# Minibinder mutations at the SsgA interface

The target is sporulation and cell division protein SsgA.

Target sequence: MHEVIAHGVPAALVALGAPEVEACLEYRVDDPYAVSMAFGAGCALGGSSVAWVFARKLLVDGVTTSAGLGDVRVRPYDPEQTVIEFWVDGACAVLLLRTEDIRAFLSATYRAVPLGSEWRRISWDEVLARLTEGQH

Starting minibinder sequence: MSLTERFVEVAEKALEKVSPERRKKILKAIEAIKELGKYLSDEEIGPEILKAVEWVRGLYSRPYSYYV

Predicted starting complex, target first:
């Protein structure tokens, strides 16, 4: 399968000034359990790009109720917004996204790979490639 | 062939192609999936297999260095 679904959405960094940053939500059909969230250059000190990969189910659950106990946690903030927390070495980046943007992204991913059917899309050649990625 | 058996077959092929550190992770993943496979159907173990693959790759452990 070949499709990559990518949505650019505004996100607010919860900090002094609450700056709005551009985020990209991405889903690959050959990695059907995962989503990623990346930020464009210039939205953080140092200007480094960061990609976080986490379970699609965290977003699915997190727009309705608190989800996740690890490095990525998702919870509703109010009727229109969802919080995503990214934890690194005891520090936390907190982002607010519009829930409707998350739902639109998830809906696009559901059309490509429905919830509960991900296991049927396992590509064993791709599993081998991922287990050996960057290795000799 | 079950998903458990298929994963073990593929992961064992990977062992010959990886560093000693990655080999240790793959061996742990094989052991975990074999144990779960005693109790879980293909529908139930599919997510666990893919979590194990991502754990071996390090995707569910976030690097400290970057957050933008």
């Amino acid at each position: 399968m070949h499709e990559v679904i990518a949505h650019g959405v505004p996100a607010a960094l919860v900090a002094l000034g609450a700056p709005e940053v551009e985020a990209c939500l991405e889903y690959r059909v050959d990695d059907p359990y995962a989503v990623s969230m990346a930020f464009g250059a210039g939205c953080a000190l140092g200007g480094s790009s960061v990609a976080w990969v986490f379970a699609r189910k965290l977003l699915v659950d997190g727009v309705t109720t608190s989800a996740g106990l690890g490095d990525v946690r998702v919870r509703p903030y109010d009727p229109e917004q969802t919080v995503i927390e990214f934890w690194v070495d005891g520090a936390c980046a907190v982002l607010l996204l519009r829930t409707e943007d998350i739902r639109a992204f998830l809906s696009a991913t559901y059309r490509a790979v429905p919830l509960g059917s991900e296991w049927r899309r396992i590509s064993w050649d791709e599993v081998l490639a991922r287990l050996t990625e960057g290795q000799h | 062939m079950s998903l458990t058996e298929r994963f073990v077959e593929v992961a064992e092929k990977a062992l010959e192609k990886v560093s000693p550190e990655r080999r240790k992770k793959i061996l742990k993943a094989i052991e975990a999936i074999k144990e779960l496979g005693k109790y879980l159907s293909d529908e139930e173990i599919g997510p666990e297999i893919l979590k194990a693959v991502e754990w071996v790759r390090g995707l569910y452990s976030r690097p400290y260095s970057y957050y933008v």

All structures and outcomes here are computed rather than measured, and each change in binding reflects how a predictive model judges that variant's interface.

## The binder's tail and first helical segment

The first trial introduces Y67I in the binder's C-terminal tail, where the tyrosine has no stable contact with the target. The mutation is predicted to be tolerated, with no clear gain, and the starting design remains the running best. The pose shifts, but isoleucine finds no lasting partner either, suggesting that this side chain contributes little.

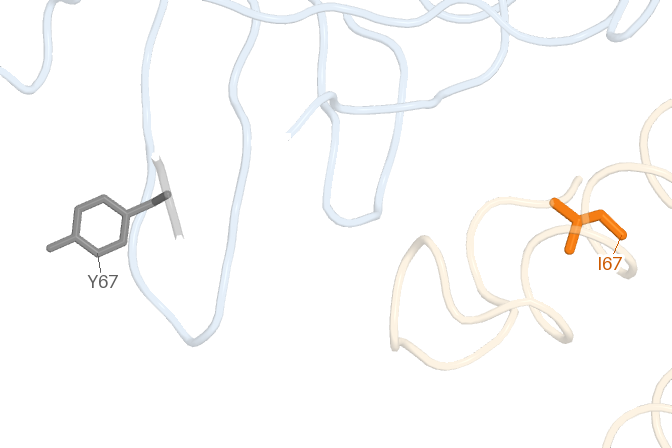
Y67I is shown with the old side chain in gray and the new one in orange; target residues would be blue, but none is close enough to be drawn. Each close-up shows one of several predicted models, with close polar atoms joined by dashes; some don't hold up in repeat predictions, and the text doesn't count them.

Trial 2 makes S65D at another tail residue without a persistent target contact. This is predicted to be advantageous, and the variant becomes the running best. In a shifted pose, the aspartate rests against target L58 and G70 and hydrogen bonds to the backbone of target G70 and D71, while binder E43 gains contact with target G116. A carboxylate is a good acceptor for backbone amides, so it plausibly helps fasten the tail to this loop.

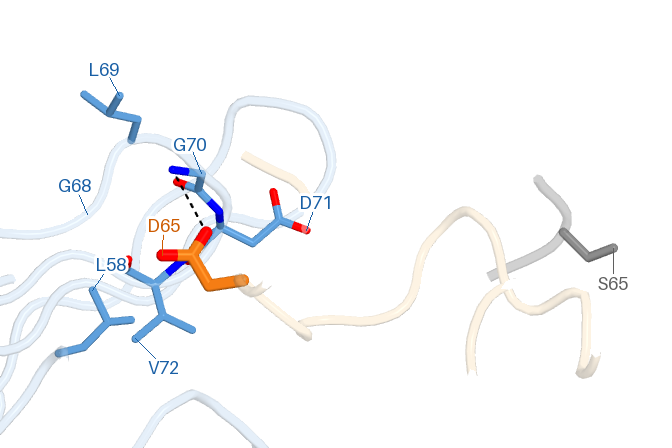
S65D is shown beside target L58 and the stretch from G68 to V72.

In the first helix, trial 3 applies L3F to a leucine lying against target W119 and W124. The variant underperforms in silico and is dropped. Phenylalanine keeps both tryptophans and adds target I122, but binder V10, D42 and E43 lose their contacts with target W124, W119 and G116, respectively. The rigid ring may take up room at its neighbors' expense.

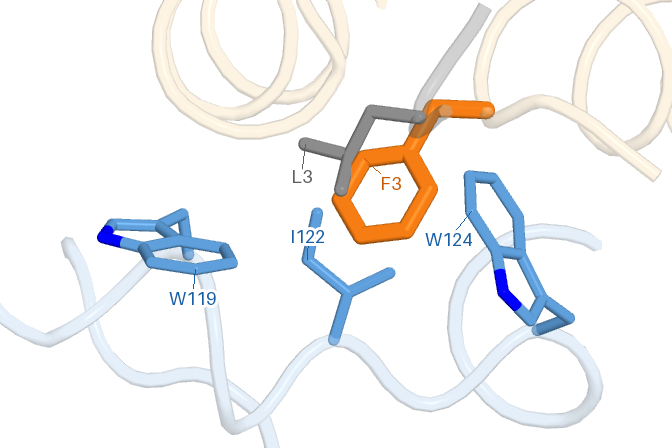
L3F is shown with target W119, I122 and W124.

Trial 4 tests V18L in the loop just after that helix, where valine touches target T132 and Q135. The change is computed to be strongly unfavorable. Leucine retains the same partners, yet binder K17 separates from target T132 and binder F7 from target V127. The longer side chain may disturb how the first helix sits along the target. V18 stays.

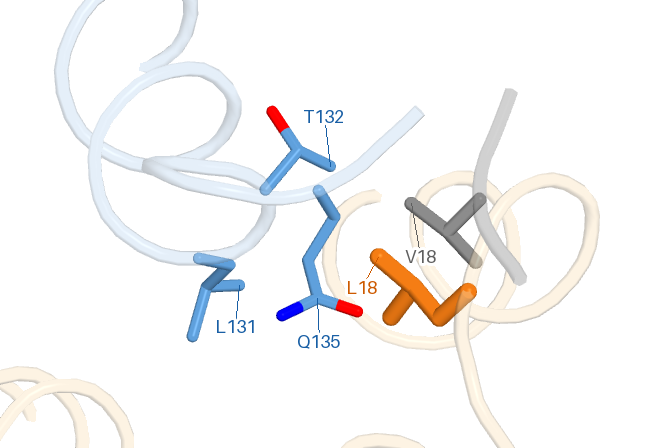
V18L is shown with target L131, T132 and Q135.

The binder's terminal valine, which contacts target L69, is the subject of trial 5, V68Q. This mutation is predicted to be damaging and is not kept. The pose changes, leaving glutamine only grazing target S48 and S49, and binder F7, D42 and E43 each lose a contact. In this variant the tail appears to surrender a nonpolar anchor without finding a replacement.

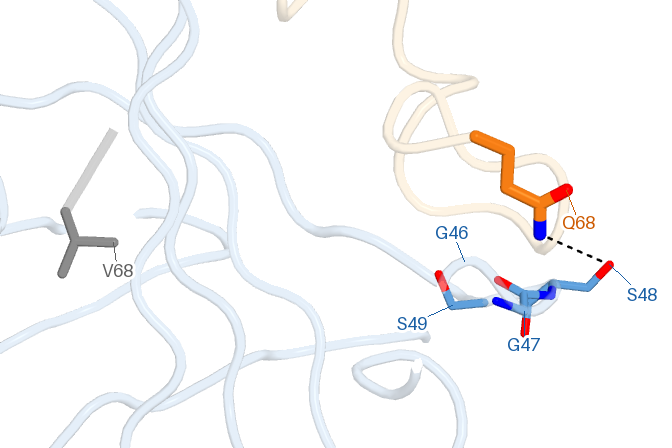
V68Q is shown near target G46, G47, S48 and S49.

## The third helix and the tail beyond it

Trial 6 combines G46Q+P47D in the binder's third helix. The glycine lies at the edge of contact with target Y33 and I122, and the proline sits against target Y33. The pair underperforms badly in silico and is discarded. No reliable pose emerges, so the new contacts cannot be described. Added bulk at position 46 and a charge against the aromatic ring are both possible causes, and the trial cannot separate them.

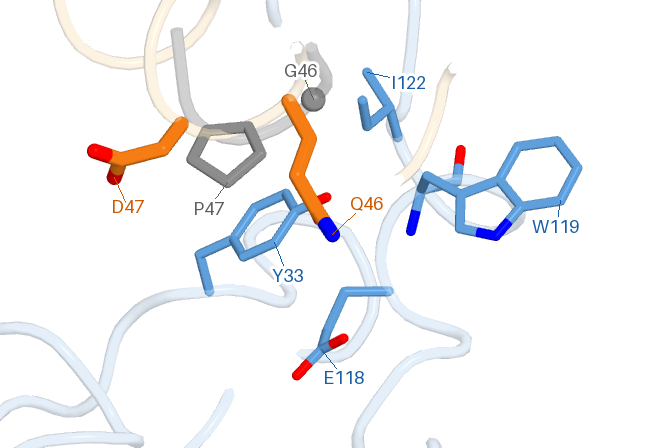
G46Q+P47D is laid onto the earlier design's pose, near target Y33, E118, W119 and I122.

In trial 7, P47I+R62N replaces the same proline, the partner of target Y33, along with a tail arginine that has no regular contact. The result is computed to be unfavorable, leaving the running best unchanged. Isoleucine still meets target Y33 and asparagine reaches target D71, but the pose moves. Binder R6 trades target W124 for a salt bridge with D125, binder F7 leaves target W124 and V127 for L128, and binder L50 picks up target W124. This rearranged hydrophobic packing may fit less well, although neither mutation can be singled out.

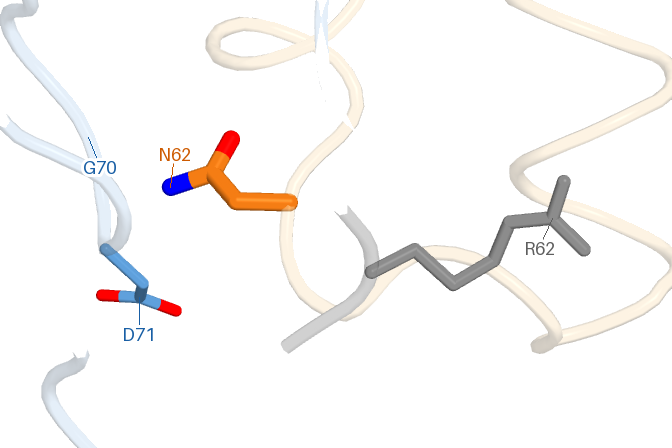
R62N is shown with target G70 and D71.

Trial 8, E43D, shortens a binder glutamate that lies against target G116 and W119. It is predicted to be damaging, and glutamate is retained. Aspartate only brushes target W119 and R120. As the pose shifts, binder D42 loses target W119, binder P47 moves from target Y33 to W119, and binder E54 approaches the like-charged target D31. Since the charge at position 43 is unchanged, the extra reach of glutamate probably matters.

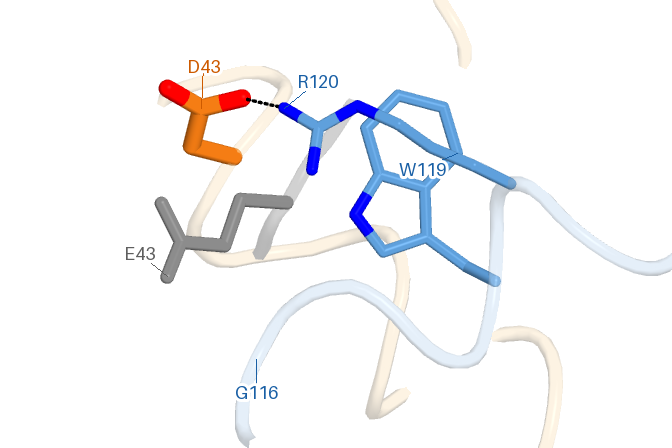
E43D is shown with target G116, W119 and R120.

Trial 9 returns to the binder valine that touches target L69, this time with V68T. The variant underperforms in silico and is set aside. Threonine holds no consistent contact, and binder E43 loses target G116. Although similar to valine in shape, threonine has a hydroxyl in place of a methyl and seems to gain no hydrogen bond to the target in exchange.

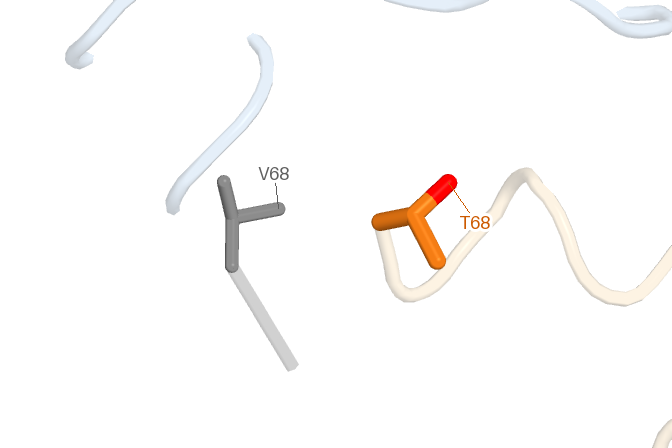
V68T is shown with no target residue close enough to be drawn.

With D65S+Y66Q, trial 10 changes the binder aspartate bonded to the backbone of target G70 and D71, and a tyrosine that skims target Y33, A34 and A55. The combination is computed to be unfavorable and is not adopted. In the altered pose neither new residue stays in contact, and binder F7 and E43 lose target V127 and G116. Undoing the gain of trial 2 could suffice to explain the result, so the effect of Y66Q remains unknown.

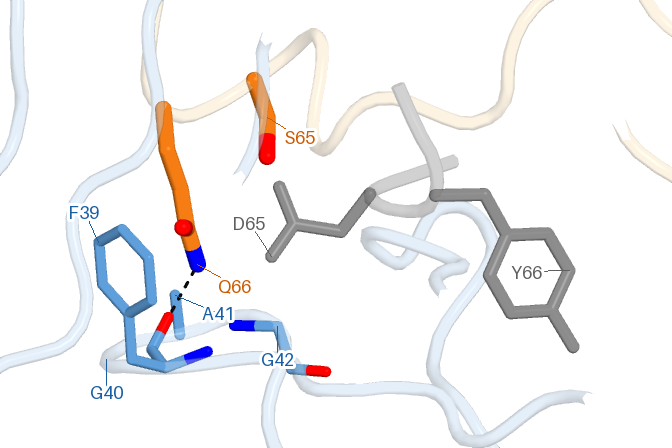
D65S+Y66Q is shown near target F39, G40, A41 and G42.

Trial 11 pairs L50M+V68Q. The leucine, in the binder's third helix, contacts target Y33 and I122, and the valine contacts target L69. This variant outperforms the running best in silico and takes its place, with D65 still present. Methionine keeps target Y33 and exchanges I122 for V127. Glutamine now lies along target G68 and L69 and hydrogen bonds to the L69 backbone. Because V68Q alone underperforms in trial 5, the flexible methionine may seat the helix in a way that lets the tail reach this loop. L50M is not tested alone, so its independent value is uncertain.

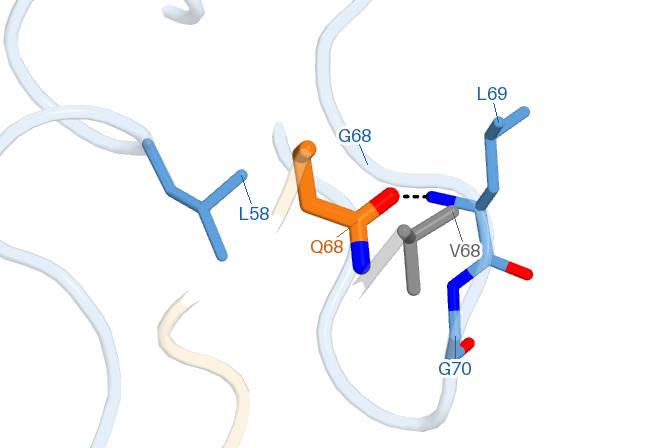
V68Q is shown with target L58, G68, L69 and G70.

Trial 12 introduces G46W at the binder glycine that only just reaches target Y33 and I122. The mutation is predicted to be severely damaging and is rejected. Tryptophan hydrogen bonds to target D31 and contacts Y33, I122 and W124, but the binder shifts. Its L3 and E43 move toward target Y33, while its L3 and D42 lose target W119 and its E43 loses target G116. Together with trial 6, this suggests that position 46 has little room, and that a large side chain makes its own contacts by displacing others.

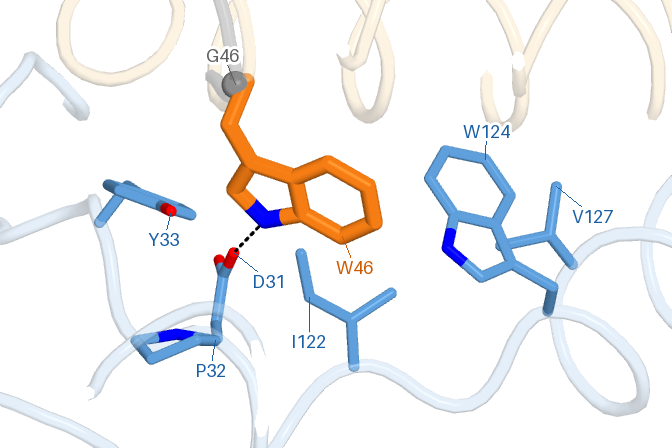
G46W is shown with target D31, P32, Y33, I122, W124 and V127.

## Around the target's C-terminal helix and loop

Trial 13 makes A11G+S19D. The alanine, in the binder's first helix, lightly touches target L131, and the serine hydrogen bonds to target Q135 through both backbone and side chain. The pair is computed to be highly unfavorable and is not carried forward. Glycine remains marginally near target L131, aspartate keeps only the backbone bond, and binder L3 gains target I122. Either the lost hydrogen bond or glycine's tendency to destabilize helices could contribute.

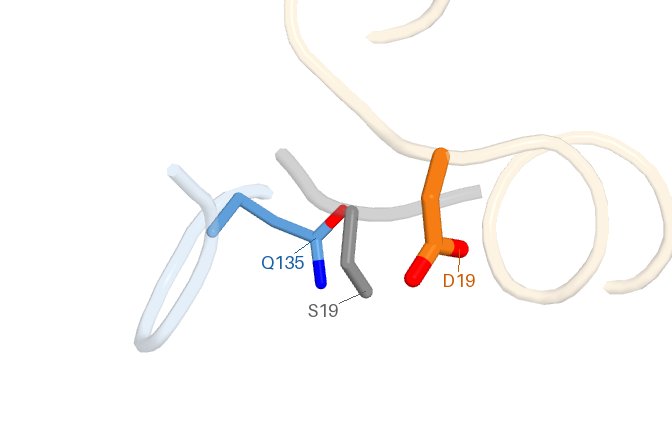
S19D is shown beside target Q135.

In trial 14, R22Q alters an arginine of the binder's second helix that hydrogen bonds to the backbone of target L131 and lies against Q135. The variant underperforms by a wide margin in silico, so arginine stays. Glutamine preserves both interactions. Elsewhere, binder M50 gains target I122 and binder Y64 loses target V53. These changes do not readily explain so large a decline, though a positive charge may suit the exposed carbonyls at the end of the target's helix.

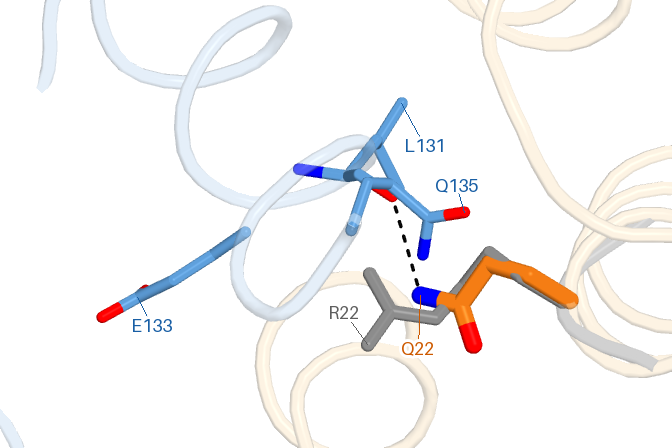
R22Q is shown with target L131, E133 and Q135.

Trial 15, Y60F, removes the hydroxyl from a binder loop tyrosine that contacts target E133 and hydrogen bonds to the backbone of G134. The change is computed to be neutral, and the running best stands. Phenylalanine has no sustained target contact, while binder R62 picks up target V88. The tyrosine's interactions may be dispensable, or the new contact may offset their loss.

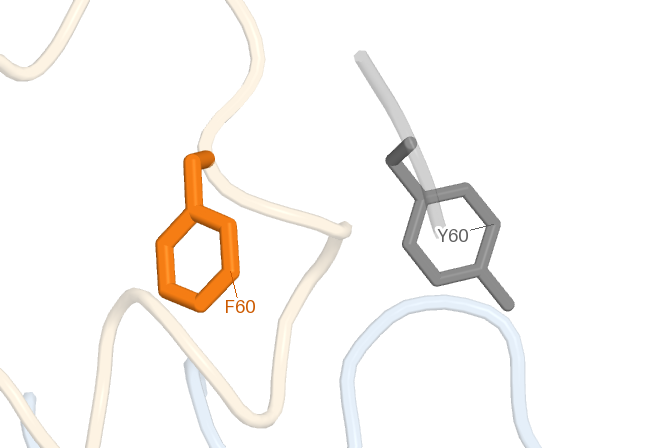
Y60F is shown with no target residue near enough to appear.

Trial 16 applies V53I to the binder's third helix, where valine meets target R130 and L131. The mutation is predicted to be damaging and is left out. Isoleucine keeps both partners and adds target V127, but binder M50 loses that same residue and binder I26 loses target L131. The extra carbon probably crowds a patch that is already well filled.

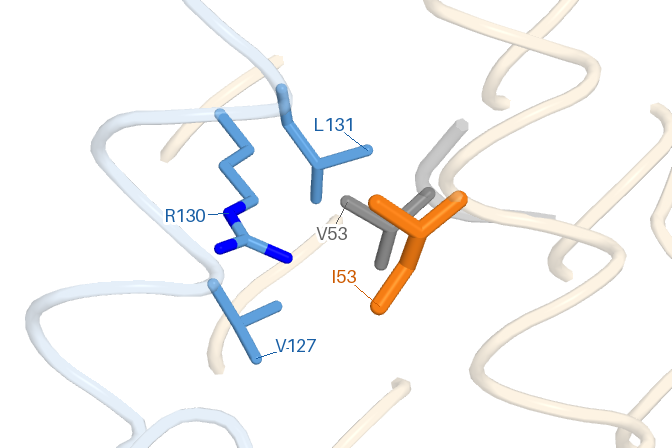
V53I is shown with target V127, R130 and L131.

In trial 17, I26A+V53I combines that mutation with truncation of an isoleucine in the binder's second helix. Both original residues touch target L131, and the valine also touches target R130. The pair is computed to be very unfavorable and is also discarded. Alanine no longer reaches the target, and I53 contacts target V127 and L131 but not R130. Binder I49 and M50 lose target W124 and V127, respectively. The decline exceeds that of V53I alone, suggesting that trimming I26 leaves a gap instead of relieving the crowding.

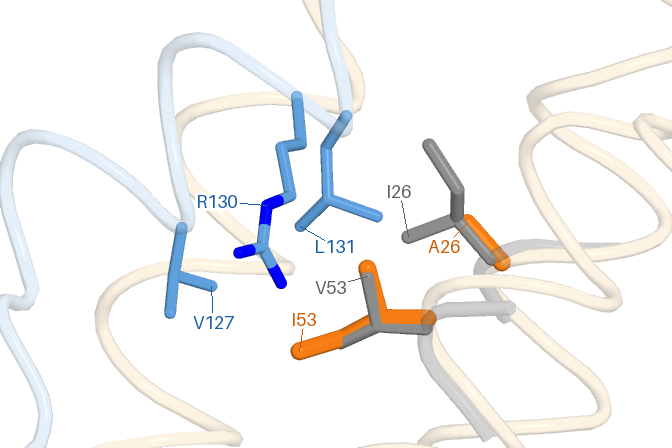
I26A+V53I is shown with target V127, R130 and L131.

Trial 18 tests S19D alone, at the binder serine doubly hydrogen bonded to target Q135. It is predicted to be tolerated, without displacing the running best. Aspartate again keeps only the backbone bond, so the serine's side-chain bond appears expendable. This points to A11G, alone or in combination with S19D, as the source of the large decline in trial 13, perhaps through a less stable first helix.

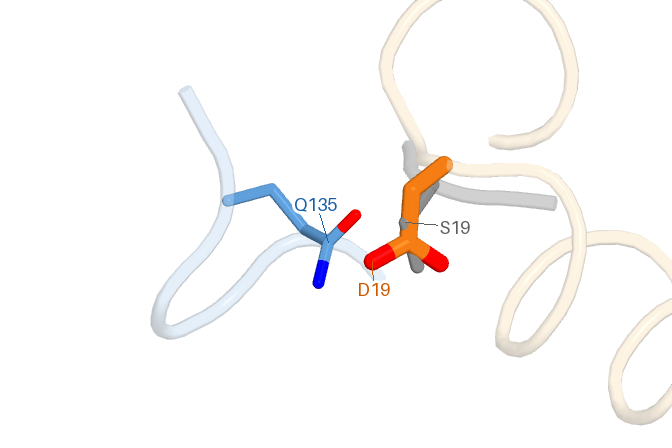
S19D is shown next to target Q135.

## The interface as a whole

The best design overall comes from trial 11 and carries L50M+S65D+V68Q. It greatly outperforms the starting design in silico, and its interface is predicted with confidence.

Final sequence: MSLTERFVEVAEKALEKVSPERRKKILKAIEAIKELGKYLSDEEIGPEIMKAVEWVRGLYSRPYDYYQ

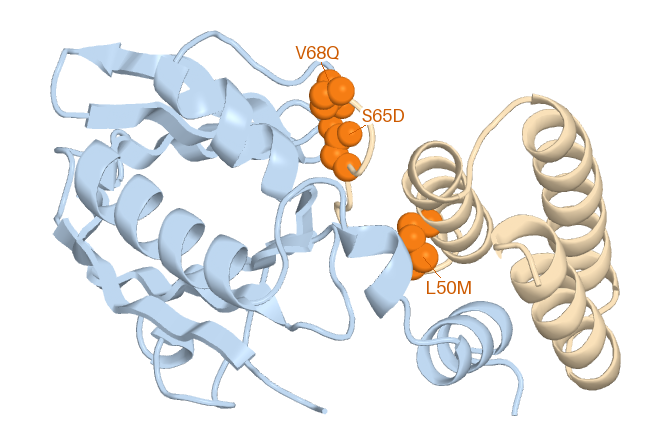
The final complex is shown with the target in pale blue, the binder in pale orange and the side chains that differ from the start as orange spheres.

The predictions favor a closely fitted hydrophobic surface along the target's W119, W124, V127, L128 and L131. Binder L3, F7, V10, A14, I26, I49, M50, V53 and V56 supply it, with P47 and M50 also covering target Y33. Size appears to matter, since enlarging binder L3, V18, G46 or V53 is computed to be unfavorable even when the new residue gains contacts. Glycine at binder position 11 and alanine at 26 also look best avoided, although each is tested only in a pair.

At the edges, the predictions favor long side chains in the binder: glutamate at 43 against target W119 and arginine at 22 by the target L131 backbone. Binder E54 and R57 form modelled salt bridges with target R130 and E133, though neither is mutated here. The S19 and Y60 hydroxyls and the Y67 ring of the binder appear replaceable.

In the binder's tail, the predictions favor polar side chains that can engage the target's loop from G68 to D71: aspartate at 65 and, provided methionine occupies position 50, glutamine at 68. Polar replacements of the terminal valine that fail to reach this loop are predicted to be damaging.